Mutating a nanobody against an ArsC family reductase

The target was an ArsC family reductase from Methylomonas: MQTHPIIVYGIKNCDSVKKARAWLDGRQLGYRFHDYRVDGLEPALLQQFIDKLGMDAVLNQRSSSWRQLGDEQKSDLTPEKTLQLMLSIPTLIKRPIVAIGDQLLIGFNPDQYAAML

The starting nanobody, numbered sequentially along its chain: QVQLQESGGGLVQPGGSLRLSCAASGFTISDYFLRWYRQAPGEEREFVAFISSLLPLPNYADSVKGRFTISRDNGKNTLYLQMNSLKPEDTAVYFCVADDLRFSSSWGQGTQVTVSS

Structure prediction before any mutation:
């Protein structure tokens, strides 16, 4: 019996997002998928991810989008500037972020999902 | 006190163009996160576009990229959405949204866009 709402945040065509959704589907668990490129991302929601997980955990510095940023965009990063970069370029946000109740989990991590269910 | 008023909607043929305006009063848009959303009858609200306060980095839903342009005029305290190459699927009520620095959202009343031959 599922007692916690599950939300998968990310971008539809990302491998790790597909794996997370397939894992949930295989267990017949209901979830909502929030696609940043379709549903957008409210600034308050992204700030909530940062508050709970930390900026270093949320920011995807290994993405091609990060590598394509100019030196000015990457210099003198304040939390406000970094938040605005991620809102403007959602591929800078690590994906998926899976919410199970009030818990947030980064990446495809089925052992952690099972522990929270 | 914070008020957003959209205008510029109407009936247009496929392939046509419209420019939406969102006049802000009770606050100065330059420090706000600004977004456009739309809602077709019987559907959930859908993200359209985002423009940040600090960076000239707009973000668009995949469904409108290359056709829509978000911009702001801080001197007129107004947000714009230029919509080109309109399709029947773009038919919706369009809302402007402003998020303050404490992430409280203010929504306009909406303006109807109808794309029909």
């Amino acid at each position: 019996m599922q007692t916690h709402p599950i939300i998968v945040y990310g971008i539809k065509n990302c491998d790790s997002v597909k794996k997370a959704r397939a894992w949930l589907d295989g267990r017949q668990l209901g979830y909502r998928f929030h696609d940043y490129r379709v549903d957008g991302l409210e600034p308050a929601l992204l700030q909530q991810f940062i508050d709970k997980l930390g900026m270093d955990a949320v920011l995807n510095q290994r993405s091609s989008s990060w590598r394509q940023l100019g030196d000015e965009q990457k210099s003198d990063l304040t939390p406000e500037k970094t938040l605005q970069l991620m809102l403007s370029i959602p591929t800078l946000i690590k994906r998926p972020i899976v919410a199970i109740g009030d818990q947030l989990l980064i990446g495809f991590n089925p052992d952690q999902y099972a522990a929270m269910l | 006190q914070v008020q957003l008023q959209e205008s510029g909607g109407g009936l247009v043929q496929p392939g046509g163009s419209l420019r939406l305006s969102c006049a802000a009063s009770g606050f100065t848009i330059s420090d706000y996160f600004l977004r456009w959303y739309r809602q077709a009858p019987g559907e959930e609200r859908e993200f359209v576009a985002f423009i940040s306060s600090l960076l000239p980095l707009p973000n668009y839903a995949d469904s409108v990229k290359g056709r829509f342009t978000i911009s702001r005029d801080n001197g007129k305290n107004t947000l714009y959405l230029q919509m080109n190459s309109l399709k029947p699927e773009d038919t919706a009520v369009y809302f402007c949204v402003a998020d303050d620095l404490r992430f409280s959202s203010s929504w306009g009343q909406g303006t109807q866009v109808t794309v029909s031959s």

All structures and binding effects here were computed, and none was measured.

We began with F33→K + L57→T: a far worse predicted binder than the starting design, our first template. The binder's F33 had packed against the target's P43 and Q84, and its L57 had made a backbone hydrogen bond to the target's S88. The variant found no reliable pose. Putting a charge in place of a packing ring may have been costly.

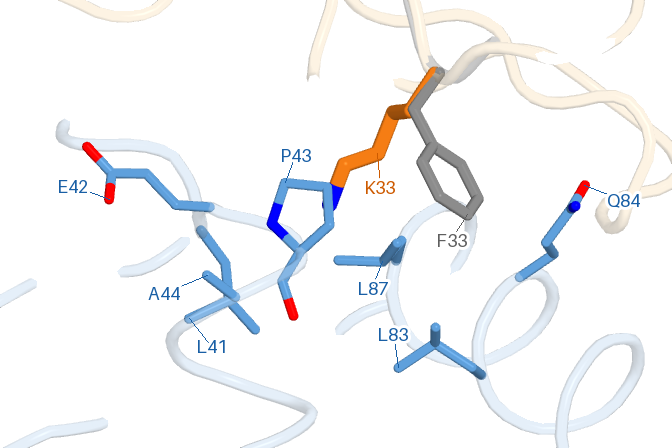
F33→K overlaid on the template's pose near target P43, Q84 and L87, with the old side chain gray, the new one orange and the target blue. Only one of the repeated predictions is pictured each time, with dashes for its possible hydrogen bonds; the text counts only contacts that most of the models share.

Against the target, the S52→T + D99→W + F103→W variant was predicted to perform far worse than the template. The binder's S52 had hydrogen-bonded to target Q84, while in CDR3, D99 touched target P43 and F103 covered P43, A44, Q47 and L83. No convincing complex emerged, perhaps because two tryptophans crowded that patch.

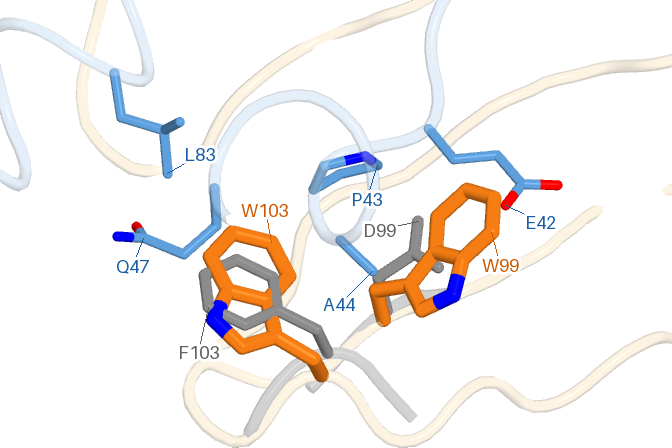
F103→W and D99→W overlaid on the template's pose near target P43, A44, Q47 and L83.

Next came L55→V + D99→E + S104→N. Predicted outcome: a gain of affinity, making this the template. The binder's V55 still packed on target Q84 and L85, E99 still met P43, and position 104 stayed out of contact. Elsewhere, binder L57 reached target I89 and binder L101 reached E80. The loops may have settled more closely, though no single mutation could be credited.

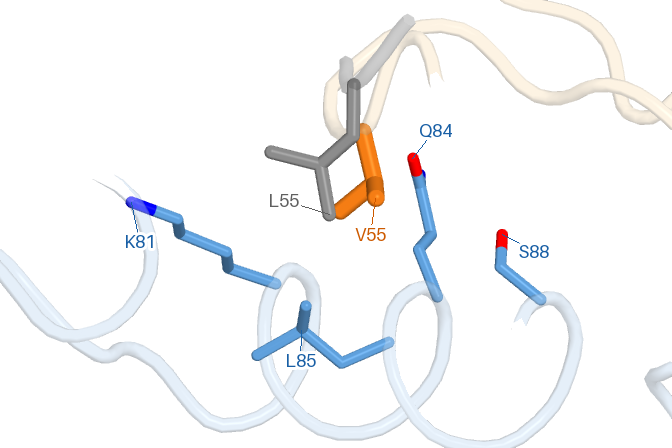
L55→V beside target K81, Q84, L85 and S88.

L101→G + F103→I: much weaker predicted binding. The binder's G101 left target E80 and only grazed P43, A44 and Q47, while I103 held none of the phenylalanine's contacts. Packing on target K81 and I89 went too. Isoleucine probably could not replace the broad ring, and glycine may have loosened CDR3.

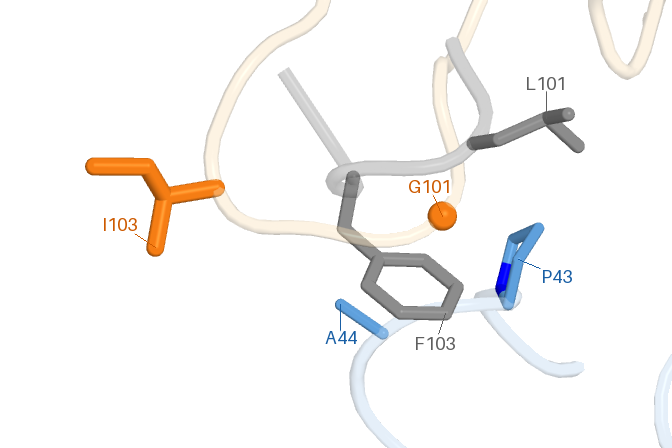
F103→I and L101→G near target P43 and A44, with the old binder laid onto the new pose.

The L54→W + L57→H + L101→V variant was expected to fall far below the template. In CDR2, L54 had lain against target E80, K81 and Q84, and L57 against S88 and I89; L101 had also touched E80. The variant could not be placed with confidence. Rings may fit poorly where those two CDR2 leucines sat.

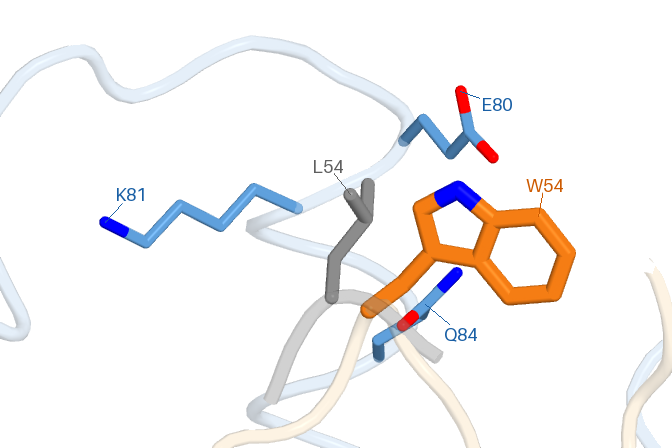
L54→W overlaid on the template's pose beside target E80, K81 and Q84.

For S52→Y + L54→F + P58→D, the prediction was a large loss of affinity, with no dependable pose. The binder's S52 and L54 had both bonded to target Q84, whereas P58 only brushed S88. Two aromatic rings may have crowded Q84, and removing the proline could have changed the loop's shape.

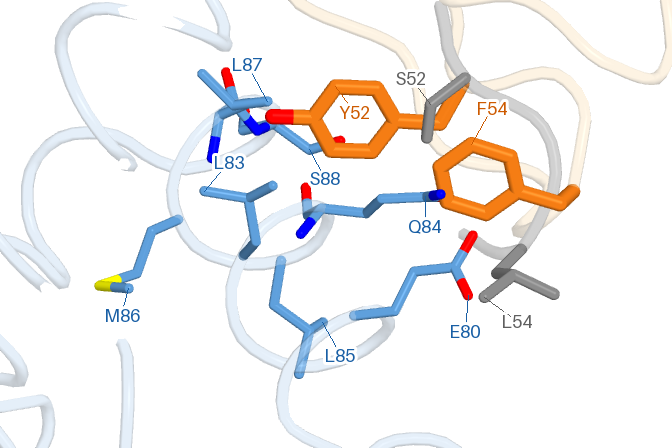
S52→Y and L54→F overlaid on the template's pose near target E80, Q84 and S88.

F33→Y + L57→I: a better predicted binder, and the new template. In CDR1, Y33 kept the ring's packing on target P43, Q84 and L87 and added a hydrogen bond to E80. The binder's I57 preserved the contacts with target S88 and I89, although L101 slipped off E80. Tyrosine's hydroxyl, which can donate to a carboxylate, was a plausible source of the gain, but it was not tested alone.

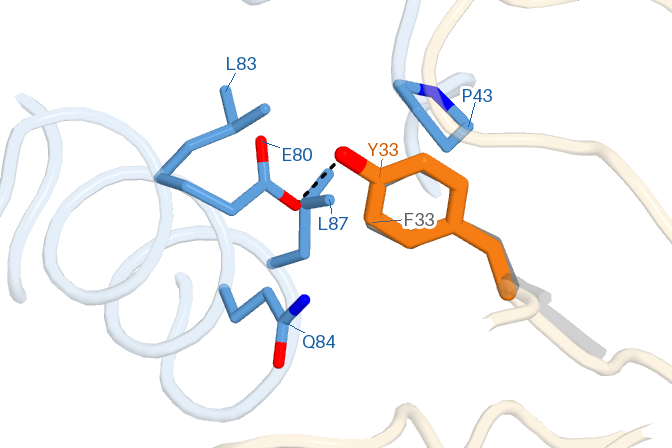
F33→Y among target P43, E80, L83, Q84 and L87.

The Y33→F + F50→Y + L54→Q + N59→Y variant was modelled as far weaker than the template, and its placement was uncertain. It removed the hydroxyl that bonded to target E80, added one where binder F50 packed on L87 and S88, and made position 54 polar. It also replaced the binder's N59, which had bonded to the backbone of target L87. Any of these could have hurt.

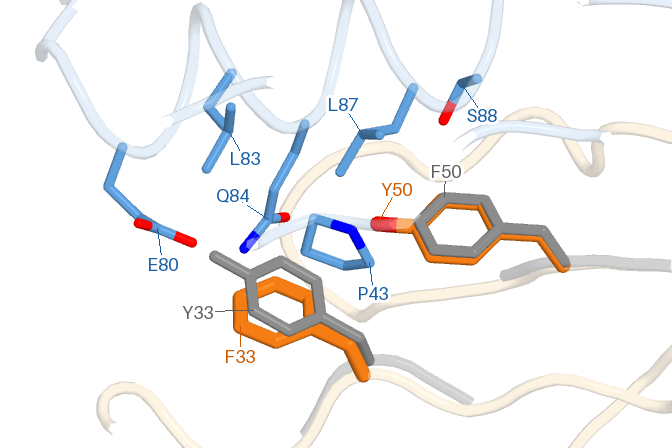
Y33→F and F50→Y overlaid on the template's pose near target E80, L87 and S88.

We then came to F50→A + S52→N + S53→K + V55→H. Predicted outcome: a steep drop in affinity. The binder's S52, S53 and V55 had all hydrogen-bonded to target Q84, and F50 had covered L87. No trustworthy pose remained, possibly because longer side chains disturbed the fit around Q84 while alanine left a gap.

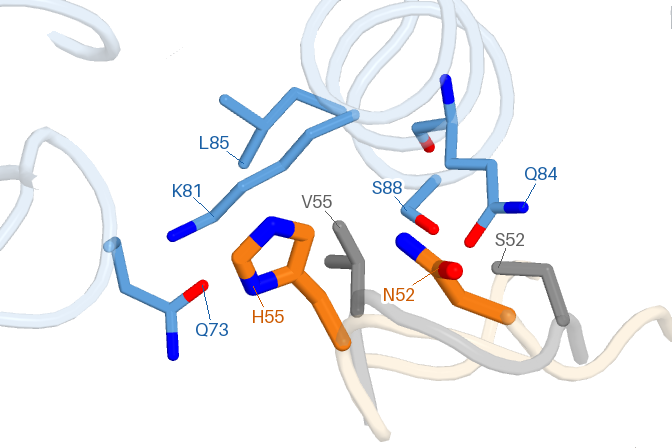
V55→H and S52→N overlaid on the template's pose near target K81, Q84 and L85.

D31→T + Y32→K + L54→I: essentially no change in predicted binding, so the template stayed. Binder positions 31 and 32 had no steady contact before or after. I54 kept target K81 and Q84, including the backbone bond, but lost E80, and binder F50 lost S88. A similarly sized aliphatic residue thus seemed tolerable at 54.

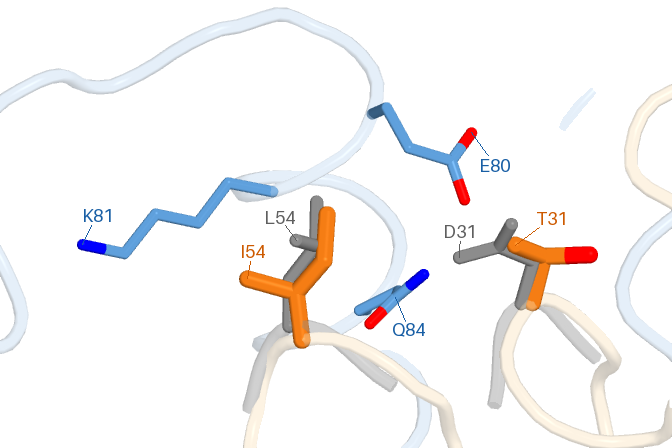
L54→I and D31→T, with target E80, K81 and Q84.

Against the target, the P58→I + N59→S variant was predicted to do much worse than the template, and it gave no credible complex. The binder's P58 had scarcely touched the target, but N59 had bonded to the L87 backbone and packed on S88 and P90. Serine may have been too short, or the proline may have held the loop in shape.

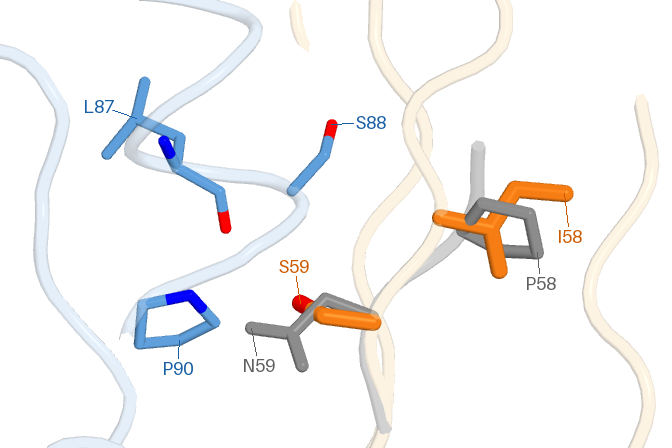
N59→S and P58→I overlaid on the template's pose near target L87, S88 and P90.

With F50→V + P56→S, the computed outcome was a large loss of affinity and an unresolved pose. Valine offered much less surface than binder F50 had laid on target L87 and S88. The binder's P56 had no steady contact, so any effect there was presumably through the shape of CDR2.

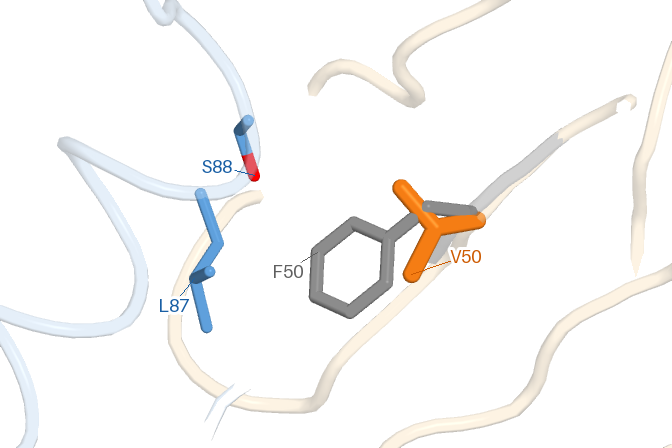
F50→V overlaid on the template's pose beside target L87 and S88.

Y33→K + V55→S: a far poorer predicted binder, without a reliable pose. Lysine could in principle pair with target E80, but it lacked the ring that had packed on P43, Q84 and L87. Serine at binder position 55 also offered little nonpolar surface to target L85.

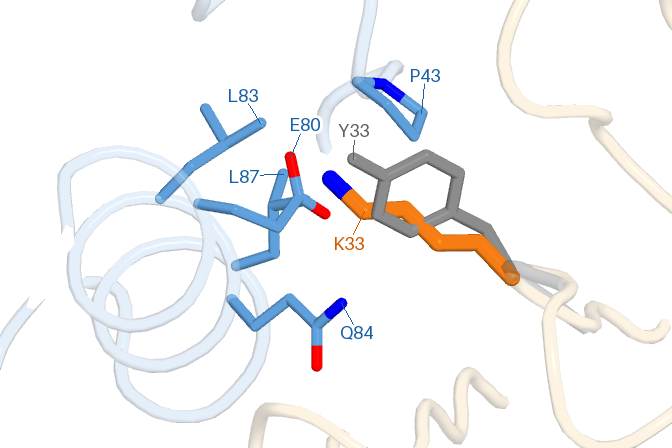
Y33→K overlaid on the template's pose among target P43, E80, Q84 and L87.

The V55→I + F103→L variant was expected to perform far worse than the template. The binder's I55 still packed on target Q84 and L85 and added K81, but lost its backbone bond to Q84. L103 kept target P43 and A44 while giving up Q47 and L83. As with isoleucine earlier, an aliphatic side chain at 103 covered less than the ring, which probably contributed.

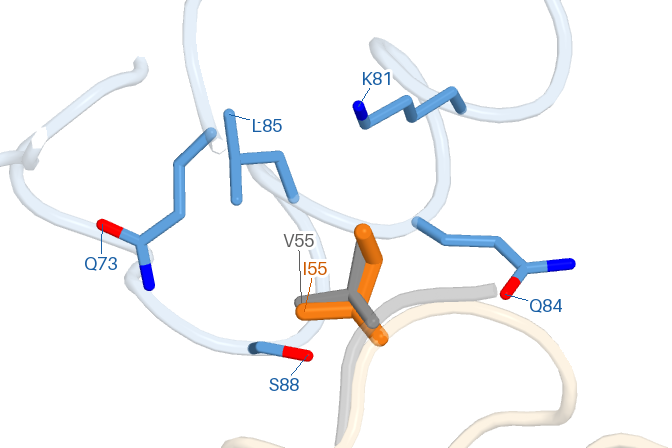
V55→I beside target K81, Q84, L85 and S88.

Then came D31→T + S52→G + L54→I + S105→K. Predicted outcome: a gain of affinity, and all four were carried forward. The binder's K105 formed a salt bridge with target E42, where serine had made no steady contact. G52 gave up its bond to target Q84, I54 kept the leucine's contacts, and T31 stayed clear. The mutations at 31 and 54 had appeared in a neutral variant, which pointed to the new charge pair, the room left by glycine, or both.

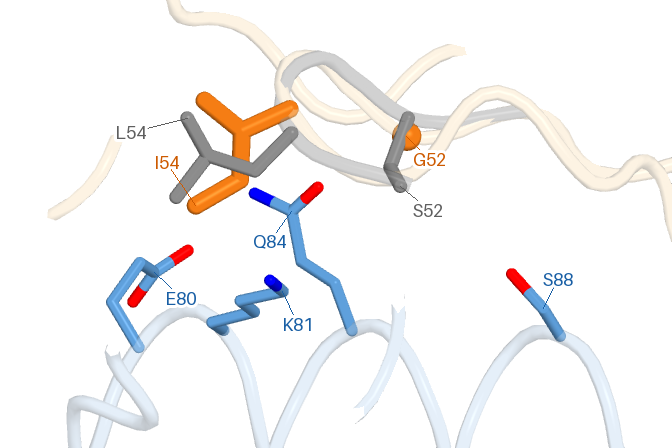
L54→I and S52→G near target E80, K81, Q84 and S88.

Y33→F + G52→P: a worse predicted binder. The binder's F33 kept target P43 and Q84 but lost L83, L87 and the hydrogen bond to E80. P52 packed on Q84, and F50 left S88. Target E42 gained a salt bridge with binder R35 and a bond with Y37, but also came near the like-charged E99. The result was consistent with a useful hydroxyl at 33, though proline could also have strained CDR2.

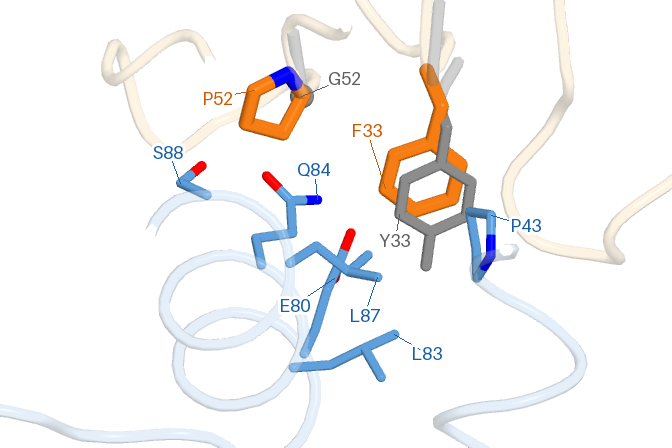
Y33→F and G52→P near target P43, E80, Q84 and L87.

Against the target, the I54→E + N59→M + E99→L + L101→Y variant was predicted to fare far worse than the template. The binder's E54 put a negative charge beside target E80, and M59 lost the bond to the L87 backbone despite reaching R37. L99 still touched P43, and Y101 made no steady contact. New bonds from binder R35 and Y37 to target L41 and E42 apparently did not offset the repulsion and the lost bond.

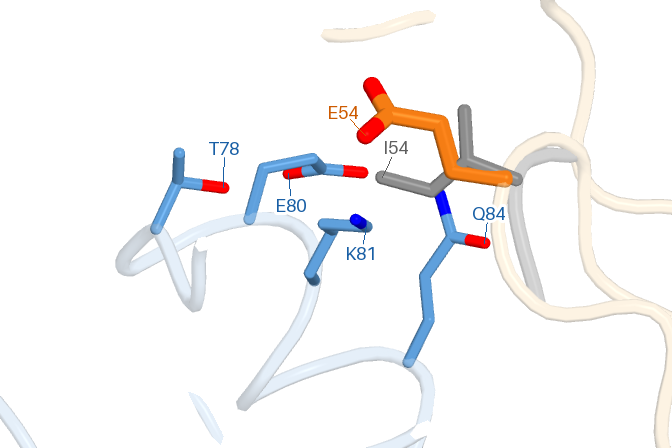
I54→E beside target T78, E80, K81 and Q84.

The best design overall carried D31→T + F33→Y + S52→G + L54→I + L55→V + L57→I + D99→E + S104→N + S105→K. It was predicted to bind far better than the start, with a confidently modelled interface.

Its sequence was: QVQLQESGGGLVQPGGSLRLSCAASGFTISTYYLRWYRQAPGEEREFVAFIGSIVPIPNYADSVKGRFTISRDNGKNTLYLQMNSLKPEDTAVYFCVAEDLRFNKSWGQGTQVTVSS

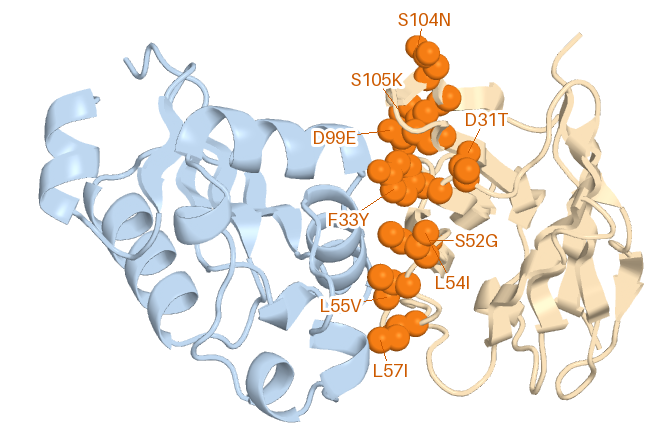
The whole final complex, with the target pale blue, the binder pale orange and side chains that differ from the start as orange spheres.

So what did this target want? The predictions favored a close fit to its helical surface from E80 to P90, centered on Q84. On the binder, that meant a small residue at 52, serine at 53 to bond with Q84, and aliphatic side chains at 54, 55 and 57, whose backbones bonded to Q84 and S88. F50 covered target L87, and N59 bonded to its backbone.

Around target P43, the predictions favored two binder rings: tyrosine at 33, whose hydroxyl reached E80, and phenylalanine at 103, with E99 alongside. Lysine at 105 paired with target E42, while framework F47 and D62 held the target's loop from R37 to G40.

The predictions disfavored variants that shrank F50 or replaced F103 or N59, put lysine at 33, brought bulky rings into CDR2, removed its prolines, or set an acid at 54 beside target E80. Since mutations always came in groups, each of these preferences remained an inference.